# Design review: a minibinder for the amino acid ABC transporter ATP-binding protein

The target is the amino acid ABC transporter ATP-binding protein.

Target sequence: MVFQSFNLFPHLTVLQNITLAPVRVQRRSLEEAIAQAEQLLAKVGLAEMGDRHPESLSGGQKQRVAIARALATNPAVMFYDEPTSALDPERSEEVRAVLRDLNQEGMTQLVVTHDMRFAKNASDYVIFIEEGQIVEIGKPEQIFVNPVHERTRRFLRTVLG

Starting binder: MSLRKIFFVLAVDPDGGSDIQSVQPKDGELELVVEAESISEAKRRRYEAAMRVVAERLGVKRVKIRIRR

The predicted pose of the binder on its target:
């Protein structure tokens, strides 16, 4: 069996997945953690789903629960690896909307993606990495319009036409 | 701490997973935990490079990628 990177504990409910680290690691009161978890679930469009188990969720719902769980620890950085690649366009936009809201709230977010339109429209900075090396860093208007490095230009010609 | 930012990494090499996690500096280190049996060297280097840029912006000196089965 190949493990997915959703990081949800299948034997715990949605609410229990979200409150685990705040209570057990950060020593927050259960009442406070539950209240925050319910607010986070509403934020990602999954209000009233706290009693469900991960197995009853679609892939898109699991994705948004994973976002809520990660937020519950009040992180310095949110890390996403291909957060929308397995989602149809409608569900992808729901996740993108959450990421945009978090950016407006000041959250530092690192998103690894092949989705050029998402990177162009949502990023503050783009890091182009090829073969494990940073080729170019810049604002999206620089990277997508006037990249400095030929490797970046070649890549963008290939994927954008 | 400075103004928080979204950073995007455009990766040339494909990978087959998705992952979402919170990351917190601890003891001068920014650690990313990958739940997998293994990780390709290309993917590890990509994550390290991206995480190092973020760590630098947060004033954190070290980056670690840890595999958890």
């Amino acid at each position: 069996m190949v493990f997915q990177s959703f990081n949800l504990f299948p034997h715990l409910t949605v609410l229990q997945n979200i409150t685990l680290a705040p209570v057990r690691v950060q020593r927050r009161s259960l009442e406070e953690a539950i209240a925050q978890a319910e607010q986070l679930l509403a934020k990602v469009g999954l209000a009233e789903m706290g009693d469900r188990h991960p197995e009853s969720l679609s892939g898109g719902q699991k994705q948004r629960v994973a976002i809520a769980r990660a937020l519950a620890t009040n992180p310095a950085v949110m890390f996403y690896d291909e957060p929308t690649s397995a989602l149809d366009p409608e569900r992808s936009e729901e996740v993108r909307a959450v990421l945009r809201d978090l950016n407006q709230e000041g959250m530092t977010q690192l998103v690894v993606t092949h989705d050029m339109r998402f990177a162009k429209n949502a990023s503050d900075y783009v890091i182009f990495i090829e073969e494990g090396q940073i080729v170019e860093i810049g604002k999206p208007e620089q990277i997508f319009v006037n990249p400095v490095h030929e490797r970046t230009r070649r890549f963008l010609r290939t994927v954008l036409g | 701490m400075s103004l928080r930012k979204i950073f995007f990494v455009l990766a040339v090499d494909p990978d087959g997973g998705s992952d979402i996690q919170s990351v917190q500096p601890k003891d001068g280190e920014l650690e990313l935990v990958v739940e997998a049996e293994s990780i390709s060297e290309a993917k590890r280097r990509r994550y390290e490079a991206a995480m190092r840029v973020v760590a630098e912006r947060l004033g954190v000196k070290r980056v670690k990628i840890r595999i958890r089965r």

All structures and binding outcomes here are computed, and none is measured.

## 1. p.Leu10Met + p.Asp15Glu

Predicted affinity after p.Leu10Met + p.Asp15Glu stands below that of the starting design, which remains the running best. On the binder's first strand, Met10 still meets target Met116 and Phe144 but trades Val126 for Phe128 and Phe155. Loop residue Glu15 avoids the like-charge approach that Asp15 makes to target Asp81. Neither shift clearly explains the decline.

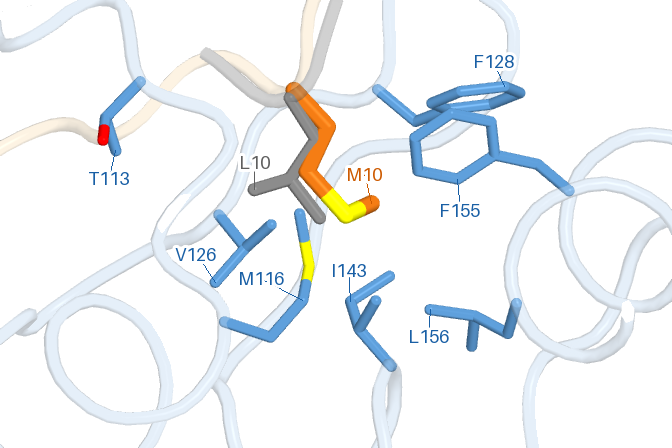
p.Leu10Met, old side chain gray and new orange, with target residues in blue, including Met116, Val126, Phe128 and Phe155. The close-ups each come from a single predicted structure, whose polar contacts are dashed; the discussion ignores those that don't recur across predictions.

## 2. p.Ile6Leu + p.Val23Ala

The modelled interaction between the target and the p.Ile6Leu + p.Val23Ala mutant suffers badly, and both changes are dropped. In the running best, first-strand Ile6 rests against target Asn103, Gln109 and Ser123, while second-strand Val23 pairs its backbone with target Ala76 and Val77. The mutant cannot be placed reliably, so which of these sites is disturbed is unknown.

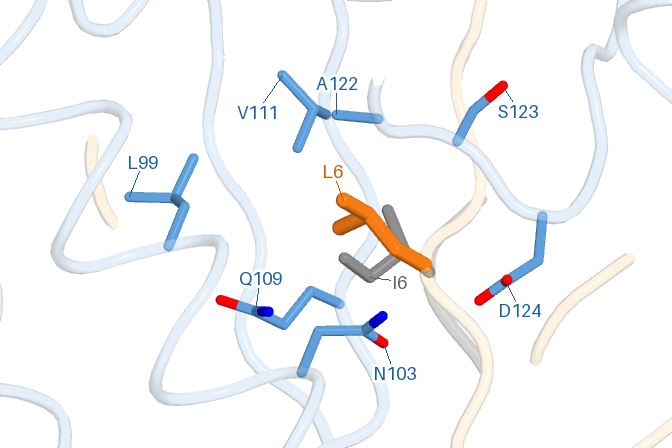
p.Ile6Leu beside target Asn103, Gln109, Ser123 and Asp124.

## 3. p.Ile6Thr + p.Asp19Leu

The binder bearing p.Ile6Thr + p.Asp19Leu is predicted to outperform the running best, and replaces it. Thr6 keeps isoleucine's strand-friendly β-branching and backbone bonds while adding hydrogen bonds to target Asn103 and Gln109, whose amides suit a hydroxyl. On the second strand, Leu19 keeps the backbone bond to target Asp81, removes a negative charge near it and gains contact with target Phe79. Either change could supply the benefit.

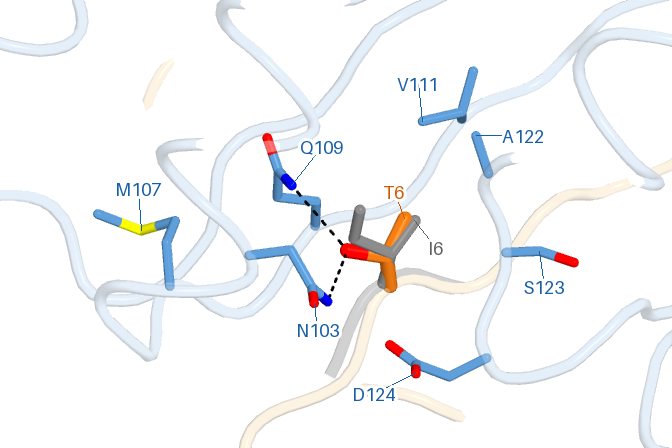
p.Ile6Thr with target Asn103, Met107, Gln109 and Asp124.

## 4. p.Leu19Asn + p.Ile20Phe

Computed affinity after p.Leu19Asn + p.Ile20Phe falls below that of the running best, so neither change is kept. Polar Asn19 retains its backbone bond but gives up target Phe79. Next door, Phe20 reaches target Phe6 and Ala66 as well as isoleucine's partners Gln63, Ile67 and Tyr80. Binder Ser18 loses its hydrogen bond to target Gln63, and binder Leu10 leaves target Phe155. These losses may outweigh the ring's wider reach.

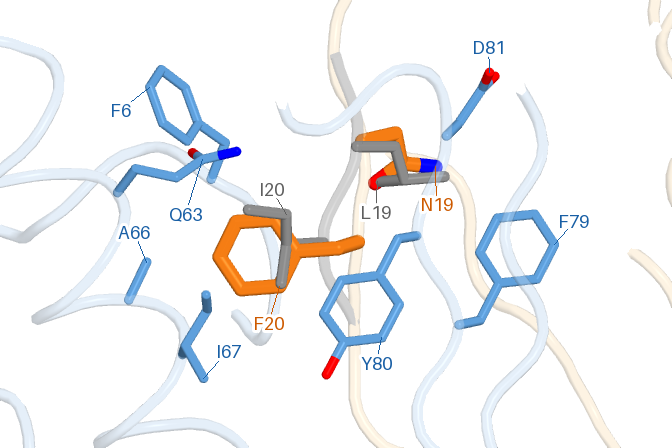
p.Leu19Asn + p.Ile20Phe among target Phe6, Gln63, Phe79 and Tyr80.

## 5. p.Arg4Ser + p.Val9Trp

The predicted interaction with the p.Arg4Ser + p.Val9Trp mutant suffers greatly, and the running best stays. Short Ser4 abandons the loop arginine's contacts with target Gly106, Met107 and Thr108. On the first strand, Trp9 preserves backbone bonds to target Val111 and Thr113 but, despite its size, loses Ile127. Binder helix residues Arg46 and Met51 also part from target Ile129 and Leu110, respectively, suggesting that the indole crowds the helix.

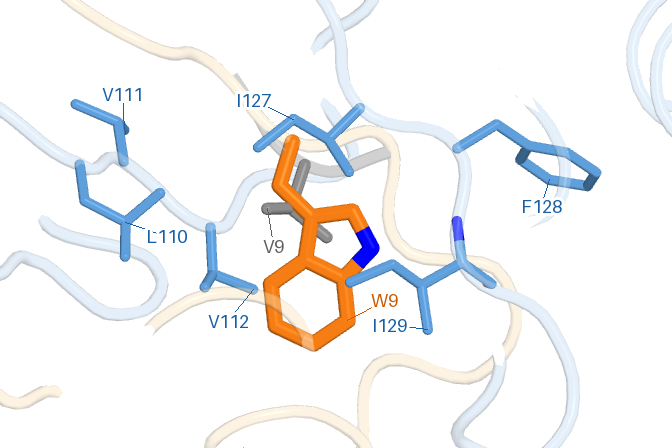
p.Val9Trp near target Leu110, Val112, Ile127 and Ile129.

## 6. p.Asp13Gln + p.Ser18Asn

The binder bearing p.Asp13Gln + p.Ser18Asn outperforms the running best in the predictions, and both loop changes carry forward. Asp13 has no lasting partner, whereas Gln13 grazes target Glu82 and His114. Asn18 exchanges serine's hydrogen bond to target Gln63 for one to the Glu82 backbone, and binder Leu3 gains a backbone bond to target Thr108. Shedding an acid near Glu82 plausibly helps, though its effect is not isolated.

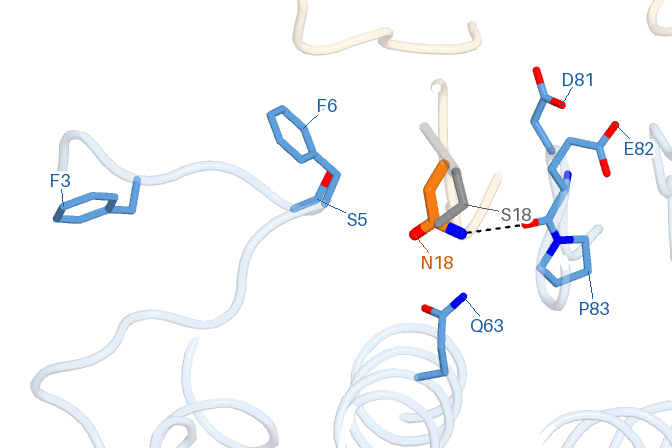
p.Ser18Asn alongside target Ser5, Gln63, Asp81 and Glu82.

## 7. p.Ala50Ile + p.Arg57Phe

Expected affinity after p.Ala50Ile + p.Arg57Phe stands far below that of the running best, and both helix changes are discarded. Ala50 touches target Leu110, and Ile50 adds Phe79 and Ile129. Phe57 loses arginine's faint contact with target Tyr125. Although binder Leu58 gains target Val77, binder Phe8 and Val53 lose target Thr113 and Ile137, respectively. A bulkier residue at 50 may shift the helix, so added hydrophobic contact need not mean a better fit.

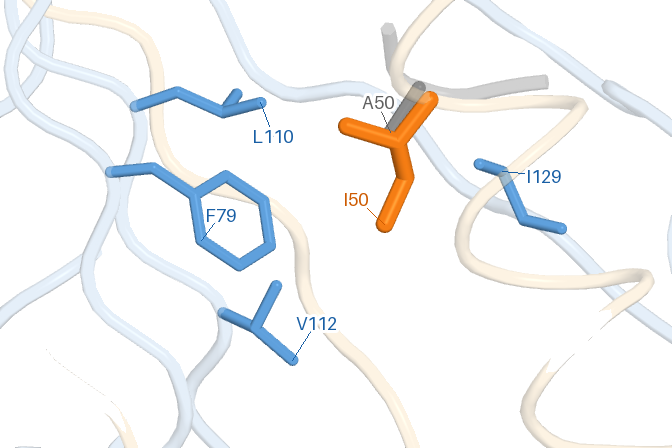
p.Ala50Ile with target Phe79, Leu110, Val112 and Ile129.

## 8. p.Phe8His + p.Lys43Gln

The computed interaction between the target and the p.Phe8His + p.Lys43Gln mutant suffers, leaving the running best in place. First-strand Phe8 occupies a largely nonpolar pocket formed by target Val111, Thr113, Phe118, Ala119, Ala122 and Ser123. His8 loses Thr113 and Ala122, and its polar ring may be costly to bury. On the helix, Gln43 only brushes target Asp81, as lysine does, and also grazes target Met1.

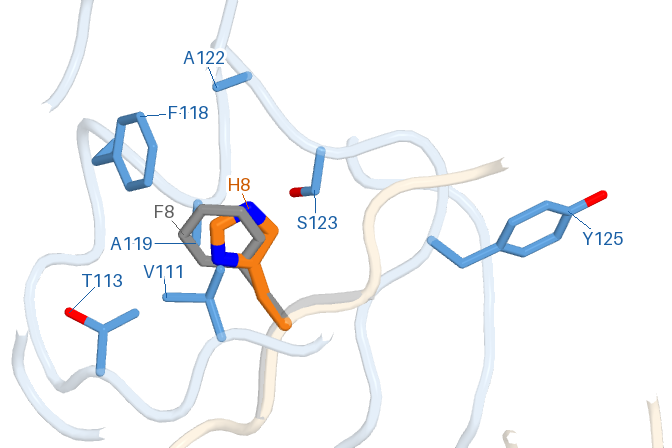
p.Phe8His among target Val111, Thr113, Phe118 and Ala122.

## 9. p.Met1Leu + p.Val12Pro

The binder bearing p.Met1Leu + p.Val12Pro is expected to outperform the running best and takes its place. Binder position 1 has no stable target contact before or after. In the loop following the first strand, Val12 leans on target Phe155, while Pro12 merely skims His114, Phe155 and Val159. The contacts do not explain the gain, although proline may stiffen the loop in a useful shape.

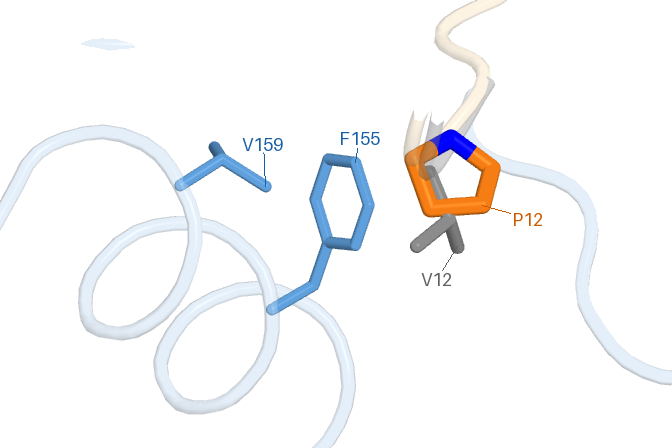
p.Val12Pro beside target Phe155 and Val159.

## 10. p.Phe8Val + p.Gln24Phe

Predicted affinity after p.Phe8Val + p.Gln24Phe stands about level with that of the running best, which is retained. Val8 keeps target Phe118, Ala119 and Ser123 but no longer reaches Val111, Thr113 or Ala122. Loop residue Phe24 replaces glutamine's hydrogen bond to the target Ala76 backbone with packing against Thr73, Asn74 and Pro75. The pocket may tolerate a smaller nonpolar residue at 8, or Phe24 may offset a loss there.

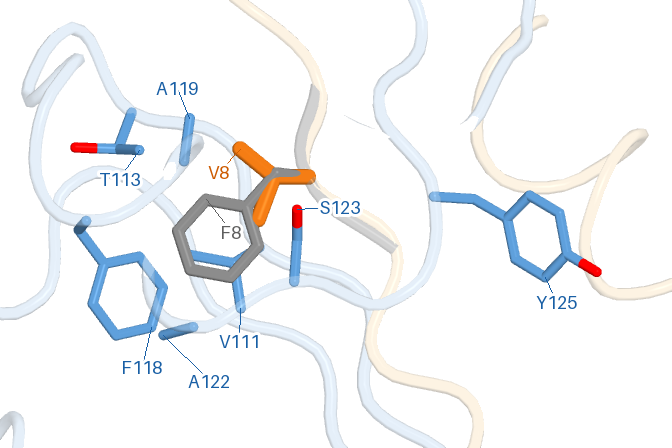
p.Phe8Val with target Val111, Phe118, Ala119 and Ser123.

## 11. p.Pro12Leu + p.Leu32Ile

The modelled interaction with the p.Pro12Leu + p.Leu32Ile mutant suffers severely, and neither change survives. In the running best, Pro12 touches the target only lightly, and third-strand Leu32 lies against target Phe79. No trustworthy bound arrangement emerges for the mutant. A looser loop or altered branching beside Phe79 could be responsible, but both are conjecture.

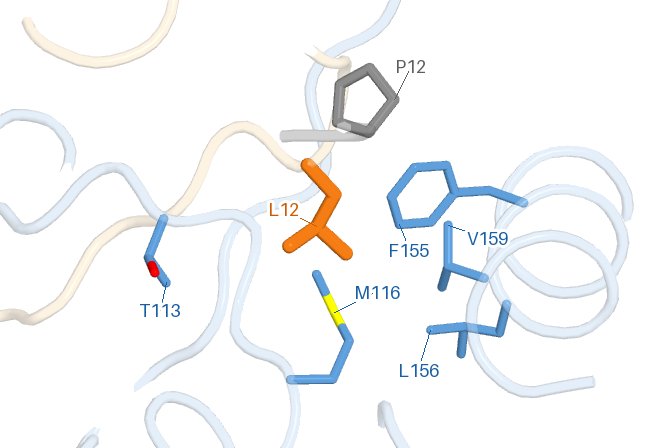
p.Pro12Leu, superimposed on the earlier design's pose, near target Met116, Phe155 and Val159.

## 12. p.Phe8Tyr + p.Val53Thr

The binder bearing p.Phe8Tyr + p.Val53Thr is predicted to underperform the running best and is set aside. Tyr8 retains all of phenylalanine's partners. On the helix, Thr53 keeps target Ile127 but loses Ile137, and binder Asp15 now approaches the like-charged target Asp81. Each change brings a hydroxyl into mostly nonpolar surroundings without a new hydrogen bond to the target, which is a likely cost.

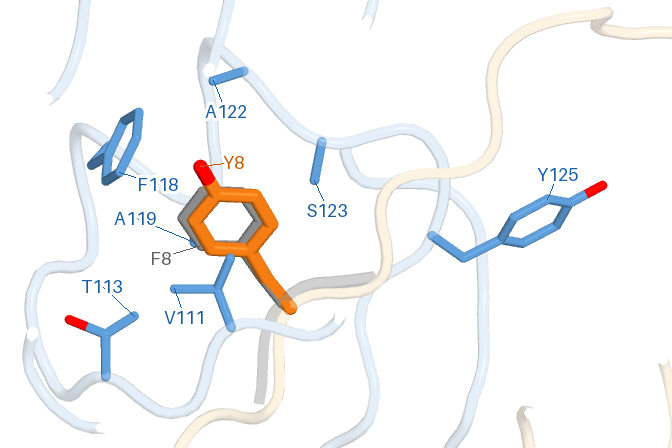
p.Phe8Tyr among target Val111, Thr113, Phe118 and Ala119.

## 13. p.Lys5Gly + p.Ala11Ile

Computed affinity after p.Lys5Gly + p.Ala11Ile is roughly level with that of the running best, so the pair is not adopted. These positions flank the first strand and keep their backbone bonds, Gly5 to target Gln109 and Ile11 to target Thr113. Ile11 adds packing against target Val112, Thr113 and His114. That gain may be cancelled elsewhere, as binder Asn18 and Met51 lose target Glu82 and Phe79, respectively, and binder Asp15 nears target Asp81.

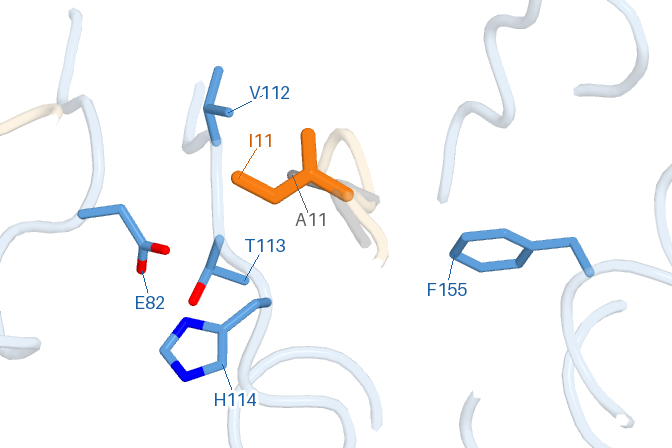
p.Ala11Ile next to target Val112, Thr113 and His114.

## 14. p.Phe7Leu + p.Tyr47Val

The predicted interaction between the target and the p.Phe7Leu + p.Tyr47Val mutant suffers heavily, and the running best holds. Before the changes, first-strand Phe7 lies against target Tyr125 and Ile127, while helix residue Tyr47 meets target Phe79 and hydrogen-bonds to Asp81. The mutant's placement is too uncertain to read. Smaller aliphatic residues probably cannot replace the rings' broad surfaces, and valine lacks tyrosine's hydroxyl.

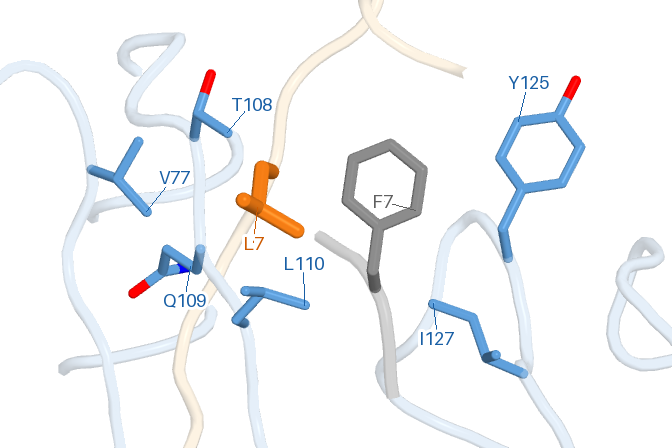
p.Phe7Leu, overlaid on the earlier design's pose, with target Leu110, Tyr125 and Ile127.

## 15. p.Phe8His + p.Ile20Leu

The binder bearing p.Phe8His + p.Ile20Leu underperforms the running best in the predictions and is not kept. His8 holds phenylalanine's partners apart from target Thr113, while Leu20 keeps target Ala66, Ile67 and Tyr80 but loses Gln63. Binder Asn18 also loses its bond to target Glu82, and binder Val23 its packing against target Val77. Histidine again accompanies a decline, strengthening the suspicion that its pocket disfavors polarity.

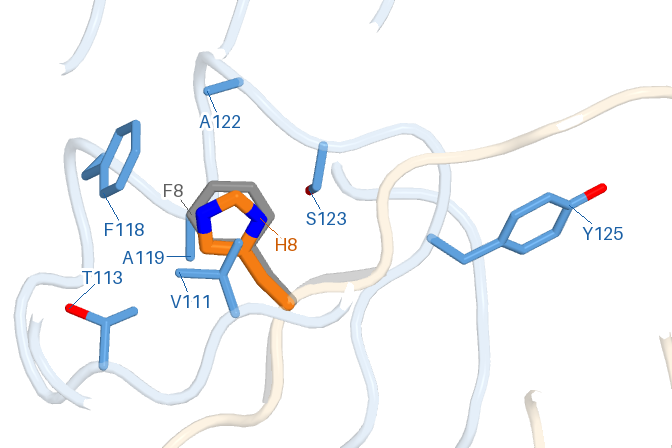
p.Phe8His near target Thr113, Phe118, Ala122 and Ser123.

## 16. p.Phe8His + p.Leu19Gly

Modelled affinity after p.Phe8His + p.Leu19Gly stands far below that of the running best, and both changes are rejected. Here His8 retains the whole pocket and adds a hydrogen bond to target Ser123. Gly19 keeps its backbone bond but loses target Phe79, and binder Asn18, Ile20 and Val23 also shed contacts. The steeper fall than in the earlier histidine mutants points to glycine, whose flexibility may loosen the second strand.

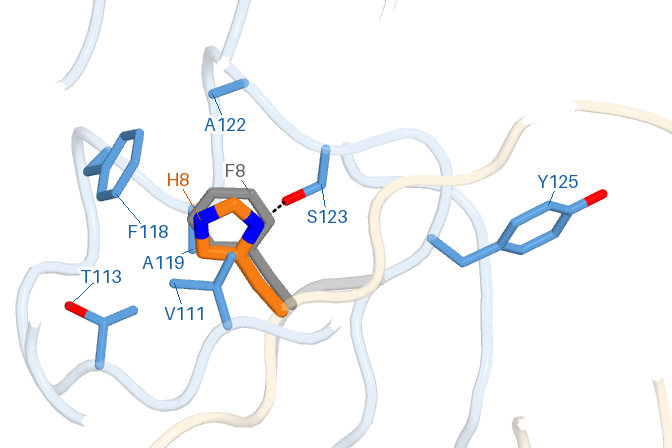
p.Phe8His beside target Val111, Phe118, Ser123 and Tyr125.

## 17. p.Phe8Asp + p.Asn18Tyr

The computed interaction with the p.Phe8Asp + p.Asn18Tyr mutant suffers sharply, so the running best is unchanged. Asp8 hydrogen-bonds to target Ser123 but loses Val111, Thr113 and Ala122, and that bond is unlikely to repay burying a charge. Tyr18 swaps the bond to the target Glu82 backbone for packing against Ser5, Gln63, Glu82 and Ala86. Binder Ala11 also loses its backbone bond to target Thr113, which may add to the cost.

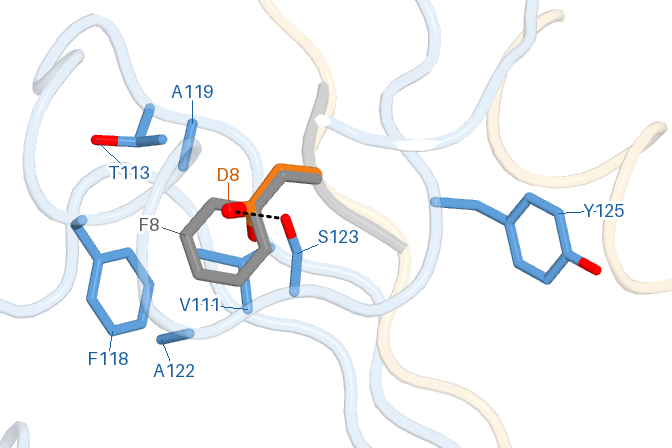
p.Phe8Asp among target Thr113, Phe118, Ala119 and Ser123.

## 18. p.Val9Phe + p.Arg45Phe

The binder bearing p.Val9Phe + p.Arg45Phe is predicted to underperform the running best by a wide margin and is dropped. Phe9 adds target Leu110 to valine's partners, but binder Val53 loses target Ile127. On the helix, Phe45 stays against target Gly132 yet forfeits arginine's hydrogen bond to the Glu131 backbone. As with tryptophan, a ring at 9 may crowd the helix, though both of those mutants also remove an arginine.

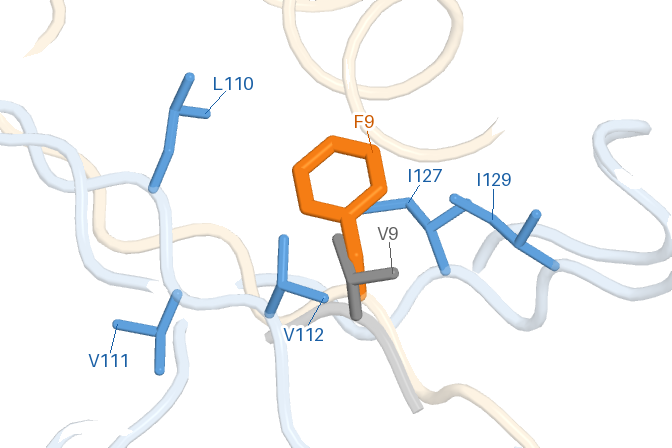
p.Val9Phe with target Leu110, Val112, Ile127 and Ile129.

## The overall best design

Mutant 9 is the overall best, carrying p.Met1Leu + p.Ile6Thr + p.Val12Pro + p.Asp13Gln + p.Ser18Asn + p.Asp19Leu. It is predicted to bind far better than the starting design, and its interface is modelled with confidence.

Final binder: LSLRKTFFVLAPQPDGGNLIQSVQPKDGELELVVEAESISEAKRRRYEAAMRVVAERLGVKRVKIRIRR

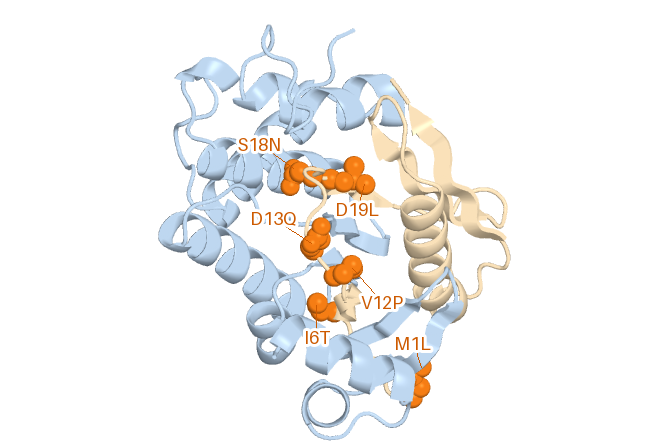
The final complex, with the target pale blue, the binder pale orange and side chains that differ from the start as orange spheres.

## What this target wants from a binder

The predictions favor two binder strands held to the target by backbone hydrogen bonds. Binder residues 5–11 run between the target segments Gln109–Thr113 and Asp124–Ile127, while binder residues 19–23 follow target Ala76–Asp81. Because changes come in pairs, the preference at any single position is an inference.

On the first strand, the favored pattern is a small, β-branched hydrogen-bonding residue at 6, for target Asn103 and Gln109, followed by nonpolar Phe7, Phe8, compact Val9 and Leu10. Valine at 8 is tolerated alongside Phe24. The connecting loop does best with Pro12 and neutral amides at 13 and 18. On the second strand, Leu19 suits target Phe79, and Ile20 suits target Ile67 and Tyr80. The binder's helix contributes hydrogen bonds from Arg45 and Tyr47, with close nonpolar packing from Ala50, Val53 and Val54.

The predictions argue against polar or charged residues at binder positions 8 and 19, glycine at 19, a hydroxyl at 53, extra bulk at 9 or 50, and removing the rings at 7 and 47 together.